Reading a nanobody interface on a bacterial DUF4406 protein

A methionine, flanked on its strand by a glutamate and an arginine, marks this site on a bacterial DUF4406 domain-containing protein. The binder is a nanobody, numbered sequentially along its chain, as is the target. All structures and binding outcomes here come from computation, and none from measurement.

Target: MSNQRKRETLQVATGEVRGLKVYISGPVTGRPRRNEPAFRRAAERIRAAGHEPLVPLDVVPEGVEGWHEAMRHCLTYLPTCDAVAMLDGWEGSRGARVELIVARACGLAEMRVGGKGSAL

Starting nanobody: QVQLVESGGGLVQAGGSLRLACIASGRPFILEVRAWFRQAPGKEREFVAAIDWTGSKTYYGESVKGRFTISRDNAKNTVYLQMNRLKPEDTAVYFCAATPTLDVRPDDQDEYDFWGQGTQVTVSS

At the start, the binder's CDR1 loop lies along the target's A109, E110 and M111, CDR2 reaches toward target V17 and H51, and CDR3 meets target R112 and a helix bearing R45 and I46. Every mutation is in the binder. Each mutant is compared with the template, meaning the best design so far.

Q: What are F29→Y, W53→Y and L102→F together likely to do to binding?

A: Likely diminish it. In the template, F29 in CDR1 rests on target E110, W53 in CDR2 covers target V17, R18, G19 and H51, and L102 in CDR3 nestles among target R45, I46, M111 and V113. The mutant has no reliable pose, so no single mutation can be blamed.

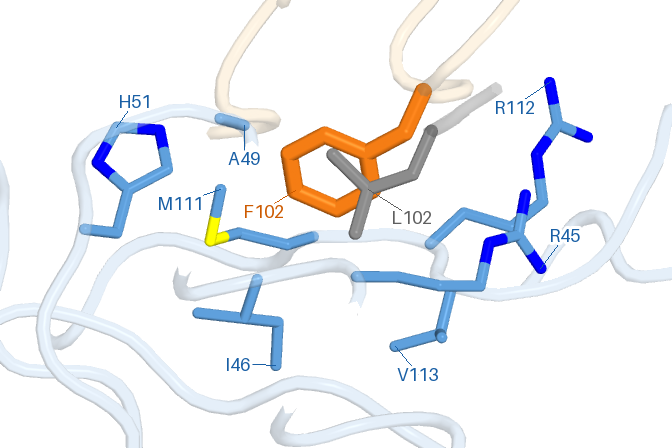
L102→F near target R45, I46 and M111, with the old side chain gray, the new one orange and target residues blue. Only one of the repeated predictions is pictured each time, with dashes for its possible hydrogen bonds; the text counts only contacts that most of the models share.

Q: True or false: with P28→N, the binder no longer binds as well as the template.

A: False; it is predicted to bind better. Both residues at this CDR1 position touch target A109 and form a backbone hydrogen bond with target E110. Asparagine adds hydrogen bonds to the backbone of target G107 and L108, which proline's ring cannot offer, and these probably explain the gain. This mutant becomes the template.

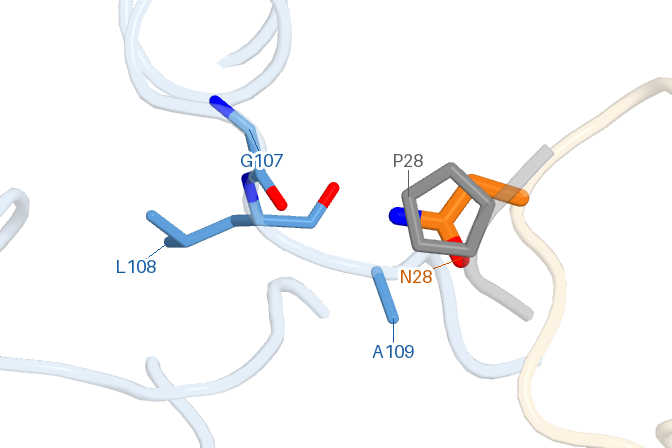
P28→N beside target G107, L108 and A109.

Q: Would the P100→Y mutant bind better or worse than the template?

A: Worse, by prediction. P100 in CDR3 lies against target R112. Tyrosine keeps that contact, adds a backbone hydrogen bond there and reaches target M111, but the pose shifts and CDR1 loses touch with target L120. Proline's rigidity may matter more than the added contacts.

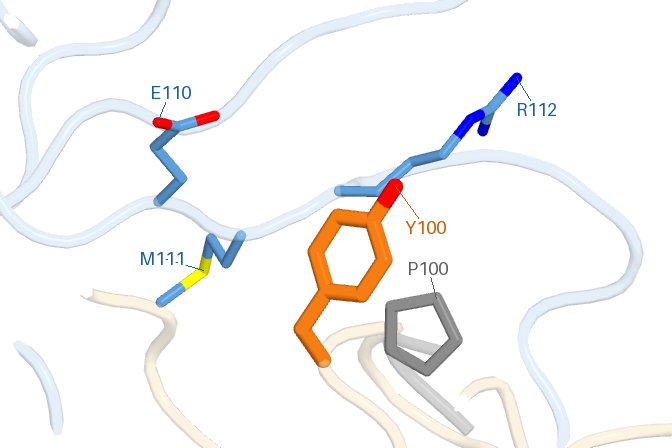
P100→Y beside target E110, M111 and R112.

Q: Does T101→V weaken or strengthen binding?

A: It greatly weakens predicted binding. T101 in CDR3 hydrogen-bonds to target R112, whereas the mutant finds no dependable pose. Valine is nearly the same shape but has a methyl in place of the hydroxyl, which suggests that the polar group matters.

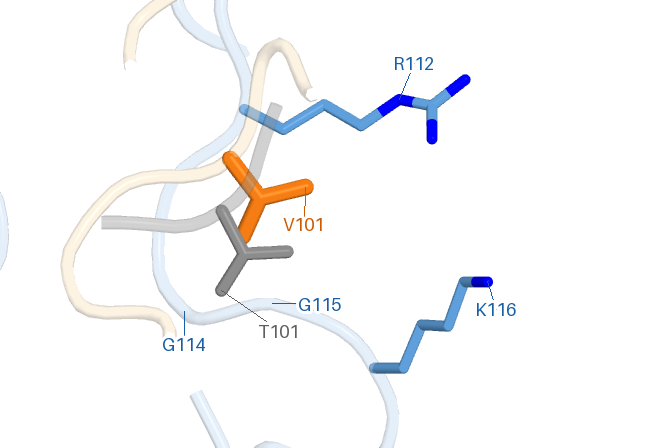
T101→V near target R112, G114 and K116.

Q: Is it correct that the mutant with N28→Y, S56→D and D113→Q outperforms the template?

A: Incorrect; it is predicted to underperform by a wide margin. The mutations remove the N28 amide that bonds to the target's backbone and the D113 charge, in CDR3, that pairs with target R112. S56 in CDR2 has no lasting contact to lose. With no convincing pose for the mutant, their effects cannot be separated.

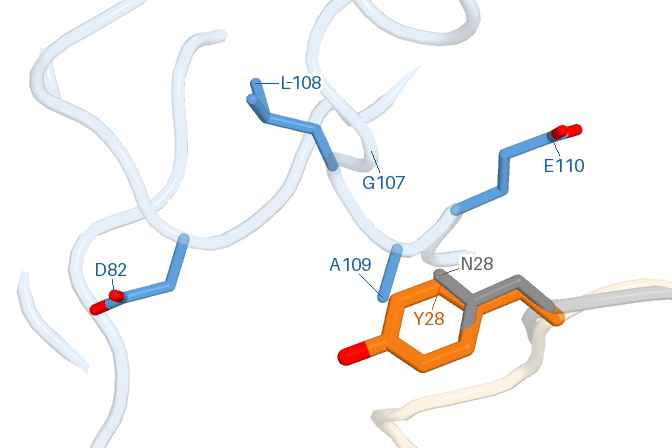
N28→Y near target G107, L108 and A109, with the mutant laid onto the template's pose.

Q: I need a binder at least as good as the template. Does the mutant with I30→V, D52→F and S56→N clear that bar?

A: Yes, and it is predicted to surpass it. V30 in CDR1 keeps isoleucine's hydrophobic contacts with target L20, A109 and M111 and its backbone bond to target E110. In CDR2, position 52 makes no consistent contact before or after, N56 grazes target E16, and T54 now meets target G50. These small differences do not single out a cause. All three mutations pass into the new template.

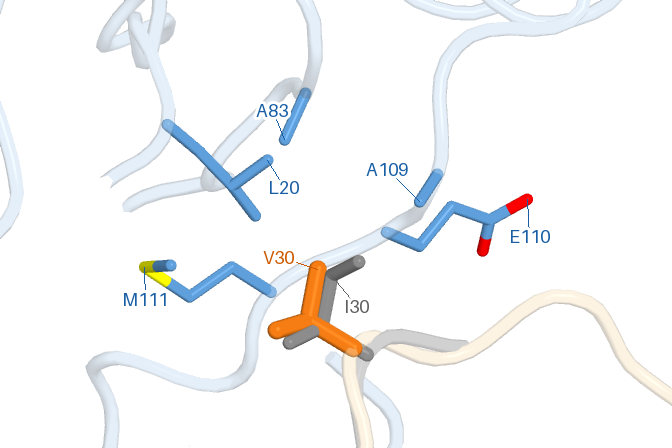
I30→V among target L20, A109 and M111.

Q: What is I51→V likely to do to binding?

A: Likely nothing. Neither side chain at this CDR2 position holds a contact with the target, and nearby T54 merely trades target G50 for V17. The template keeps I51.

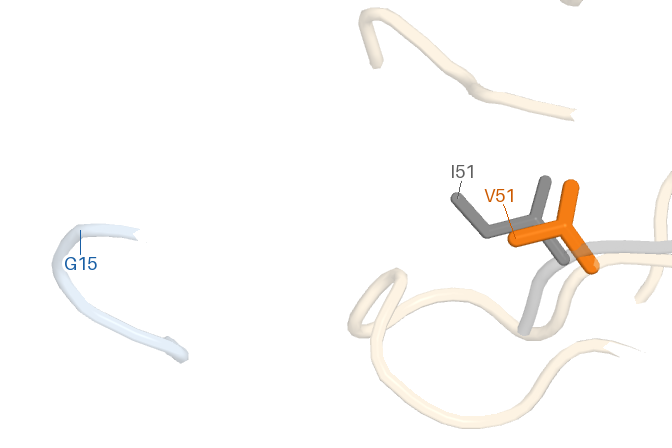
I51→V with target G15.

Q: True or false: with P100→E, the binder falls behind the template.

A: True; modelled binding is weaker. Glutamate might seem a natural partner for target R112, but it keeps proline's contact and adds a backbone bond without forming a salt bridge. The pose shifts and the binder's T101 loses its hydrogen bond to that arginine, again suggesting that proline sets the loop's shape.

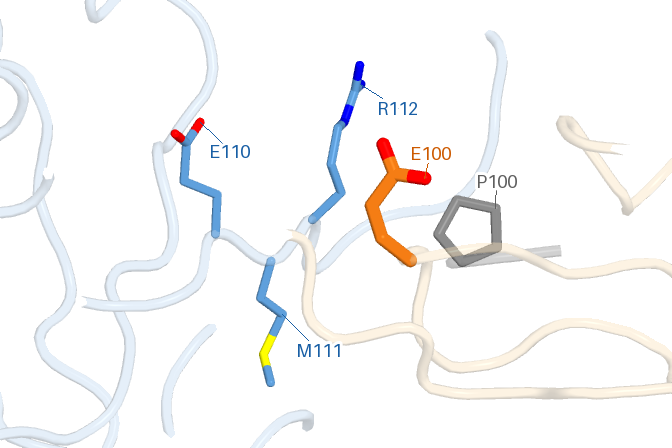
P100→E beside target M111 and R112.

Q: Would the G55→S mutant bind better or worse?

A: Neither; the prediction is about the same. G55 in CDR2 only brushes target G15, E16 and V17, and serine has no regular partner. The binder's W53 loses contacts while T54 and R72 gain some, perhaps evening things out. G55 stays.

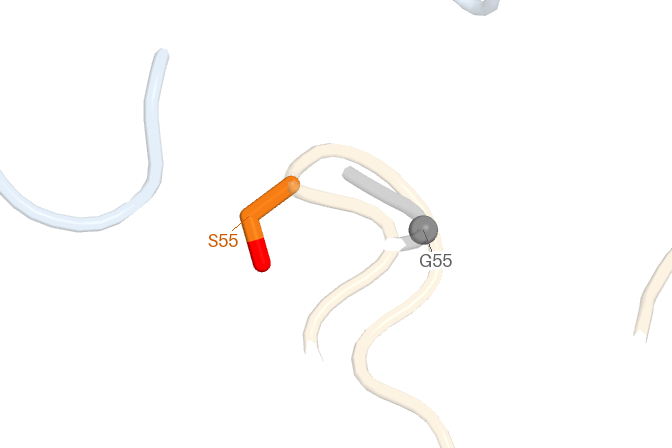
G55→S with the old binder laid onto the new pose and no target residue close enough to draw.

Q: Does E111→G weaken or strengthen binding?

A: Neither; computed binding holds steady. This CDR3 position only skims target K116 with either residue, so its charge appears to contribute little. The binder's D103 regains a salt bridge to target R45 without evident benefit, and the template stands.

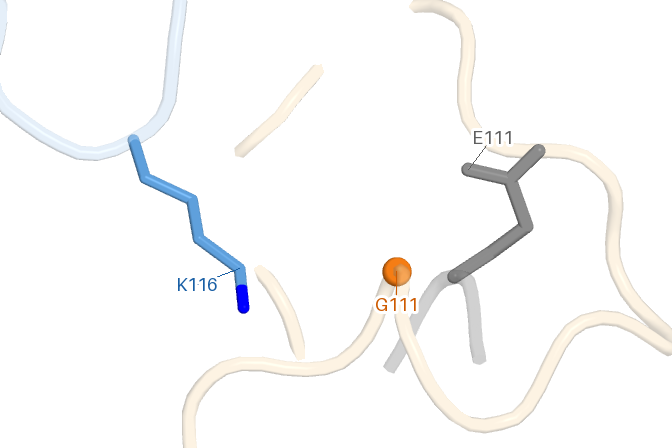
E111→G near target K116.

Q: Is it correct that the F29→N mutant outperforms the template?

A: Incorrect; it underperforms in the prediction. The F29 ring lies against target E110 and L120, while the smaller, polar asparagine scarcely reaches them. Lost packing is the likely cost, despite added backbone bonds between CDR3 and target R112.

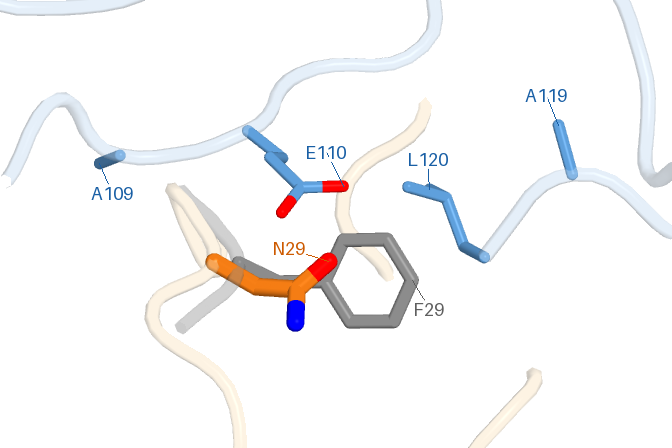
F29→N near target E110 and L120.

Q: Does the mutant with E32→T, N56→D and D110→I at least match the template?

A: No, it is predicted to fall short. E32 in CDR1 hydrogen-bonds to target H51, whereas the shorter threonine only grazes target M111. D56 loses the light touch on target E16, I110 in CDR3 loses a backbone hydrogen bond to target K116, and the pose shifts. Any of these could contribute.

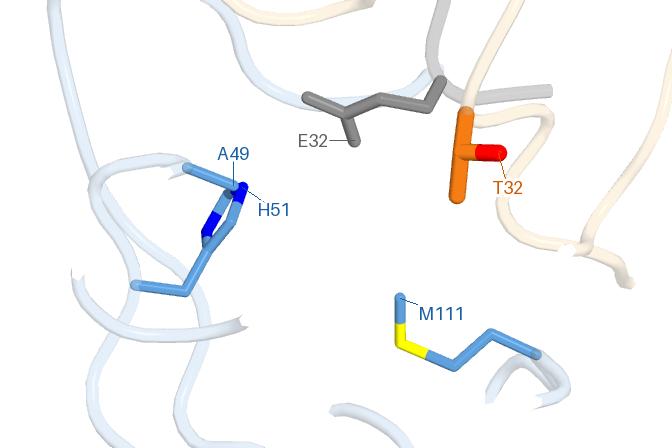
E32→T near target H51 and M111.

Q: What are V30→M, N56→R and D113→E together likely to do to binding?

A: Likely diminish it. The longer M30 trades target A109 for H51, R56 gains a salt bridge to target E16, and E113 keeps the one to target R112. However, the binder's T101 loses its bond to that arginine and L102 leaves target R45. The new charge pair evidently does not rescue the combination.

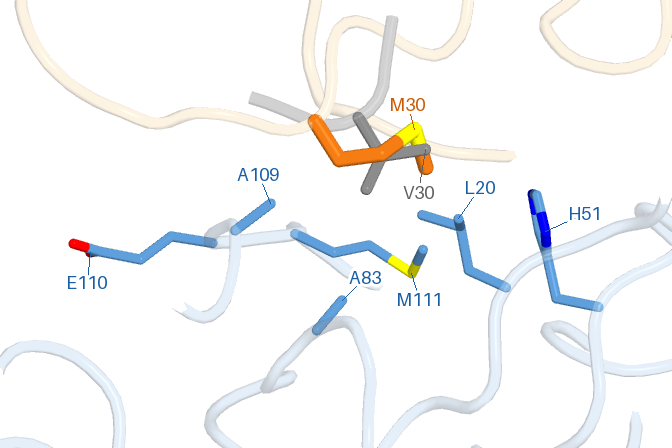
V30→M among target L20, H51, A109 and M111.

Q: True or false: with P100→N, the binder no longer binds as well as the template.

A: True; it is expected to bind less well. Asparagine packs against target M111 instead of R112 and bonds to the arginine's backbone, but the binder's T101 and D113 both lose their hold on that arginine. Aromatic, acidic and neutral polar replacements all trail proline, which points to a role in bracing CDR3.

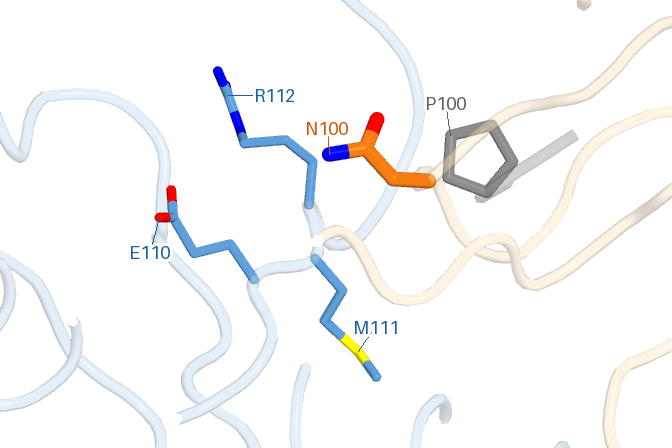
P100→N beside target M111 and R112.

Q: Would N28→Y alone bind better or worse than the template?

A: Worse, as modelled. Tyrosine lies against target L108 and A109 and keeps the backbone bond to target E110, but gives up asparagine's hydrogen bond to the L108 backbone. This loop seems to prefer a small polar partner to a bulky ring.

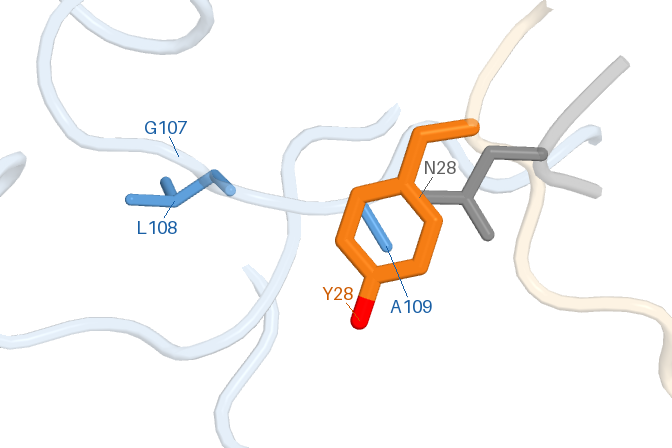
N28→Y beside target G107, L108 and A109.

Q: Does F29→Y alone weaken or strengthen binding?

A: Neither; predicted binding is steady. Tyrosine covers target E110 and L120 just as phenylalanine does, so the ring appears to be what counts. This hints that the earlier triple mutant containing it suffers from W53→Y or L102→F, although its template differs. F29 stays.

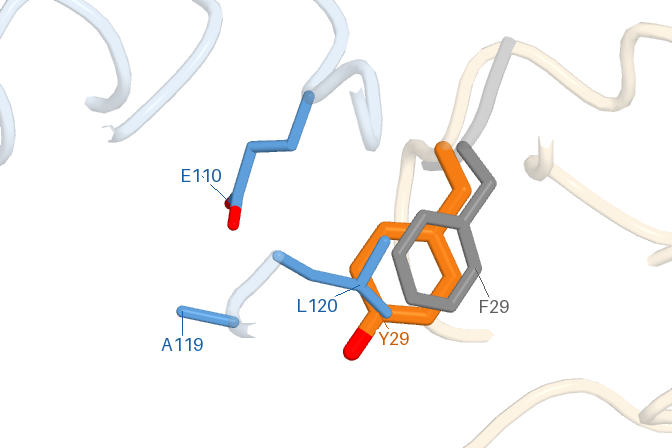
F29→Y beside target E110 and L120.

Q: Is it correct that the E32→N mutant outperforms the template?

A: Correct, according to the prediction. Asparagine preserves the hydrogen bond to target H51 while shedding a negative charge, which may suit a spot near the nonpolar target A49 and M111. The binder's P100 and L102 also gain backbone bonds to target R112, but weaker mutants show those too, so they cannot be the whole explanation. This mutant becomes the template.

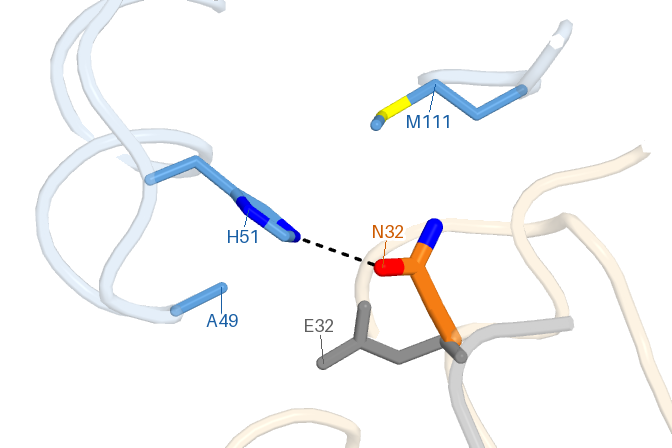
E32→N near target A49, H51 and M111.

The best design overall carries P28→N, I30→V, E32→N, D52→F and S56→N. It has a confidently modelled interface and is predicted to bind far better than the starting nanobody.

Final nanobody: QVQLVESGGGLVQAGGSLRLACIASGRNFVLNVRAWFRQAPGKEREFVAAIFWTGNKTYYGESVKGRFTISRDNAKNTVYLQMNRLKPEDTAVYFCAATPTLDVRPDDQDEYDFWGQGTQVTVSS

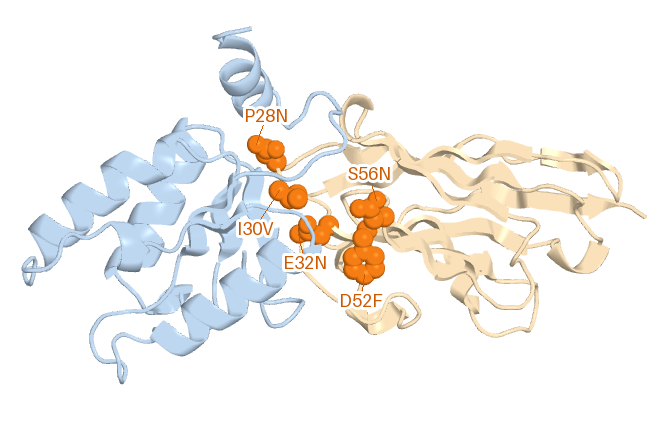
The final complex, with the target pale blue, the binder pale orange and side chains that differ from the start shown as orange spheres.

The predictions favor a binder that follows the target's strand from A109 to R112, with backbone hydrogen bonds at E110 and R112. In CDR1, they favor asparagine at 28 for the target's loop backbone, an aromatic ring at 29 for target E110 and L120, a compact hydrophobic residue at 30 for target L20 and M111, and a neutral amide at 32 for target H51. In CDR3, they favor proline at 100 and threonine's hydroxyl at 101.

The best design also keeps W53 against target L20 and H51, L102 against the target's helix, and D113 paired with target R112, though none of these is tested alone. Binder positions 51, 55 and 111 tolerate the mutations tried. The predictions argue against a bulky ring at 28, a small polar residue at 29, replacing P100, or removing the hydroxyl of T101.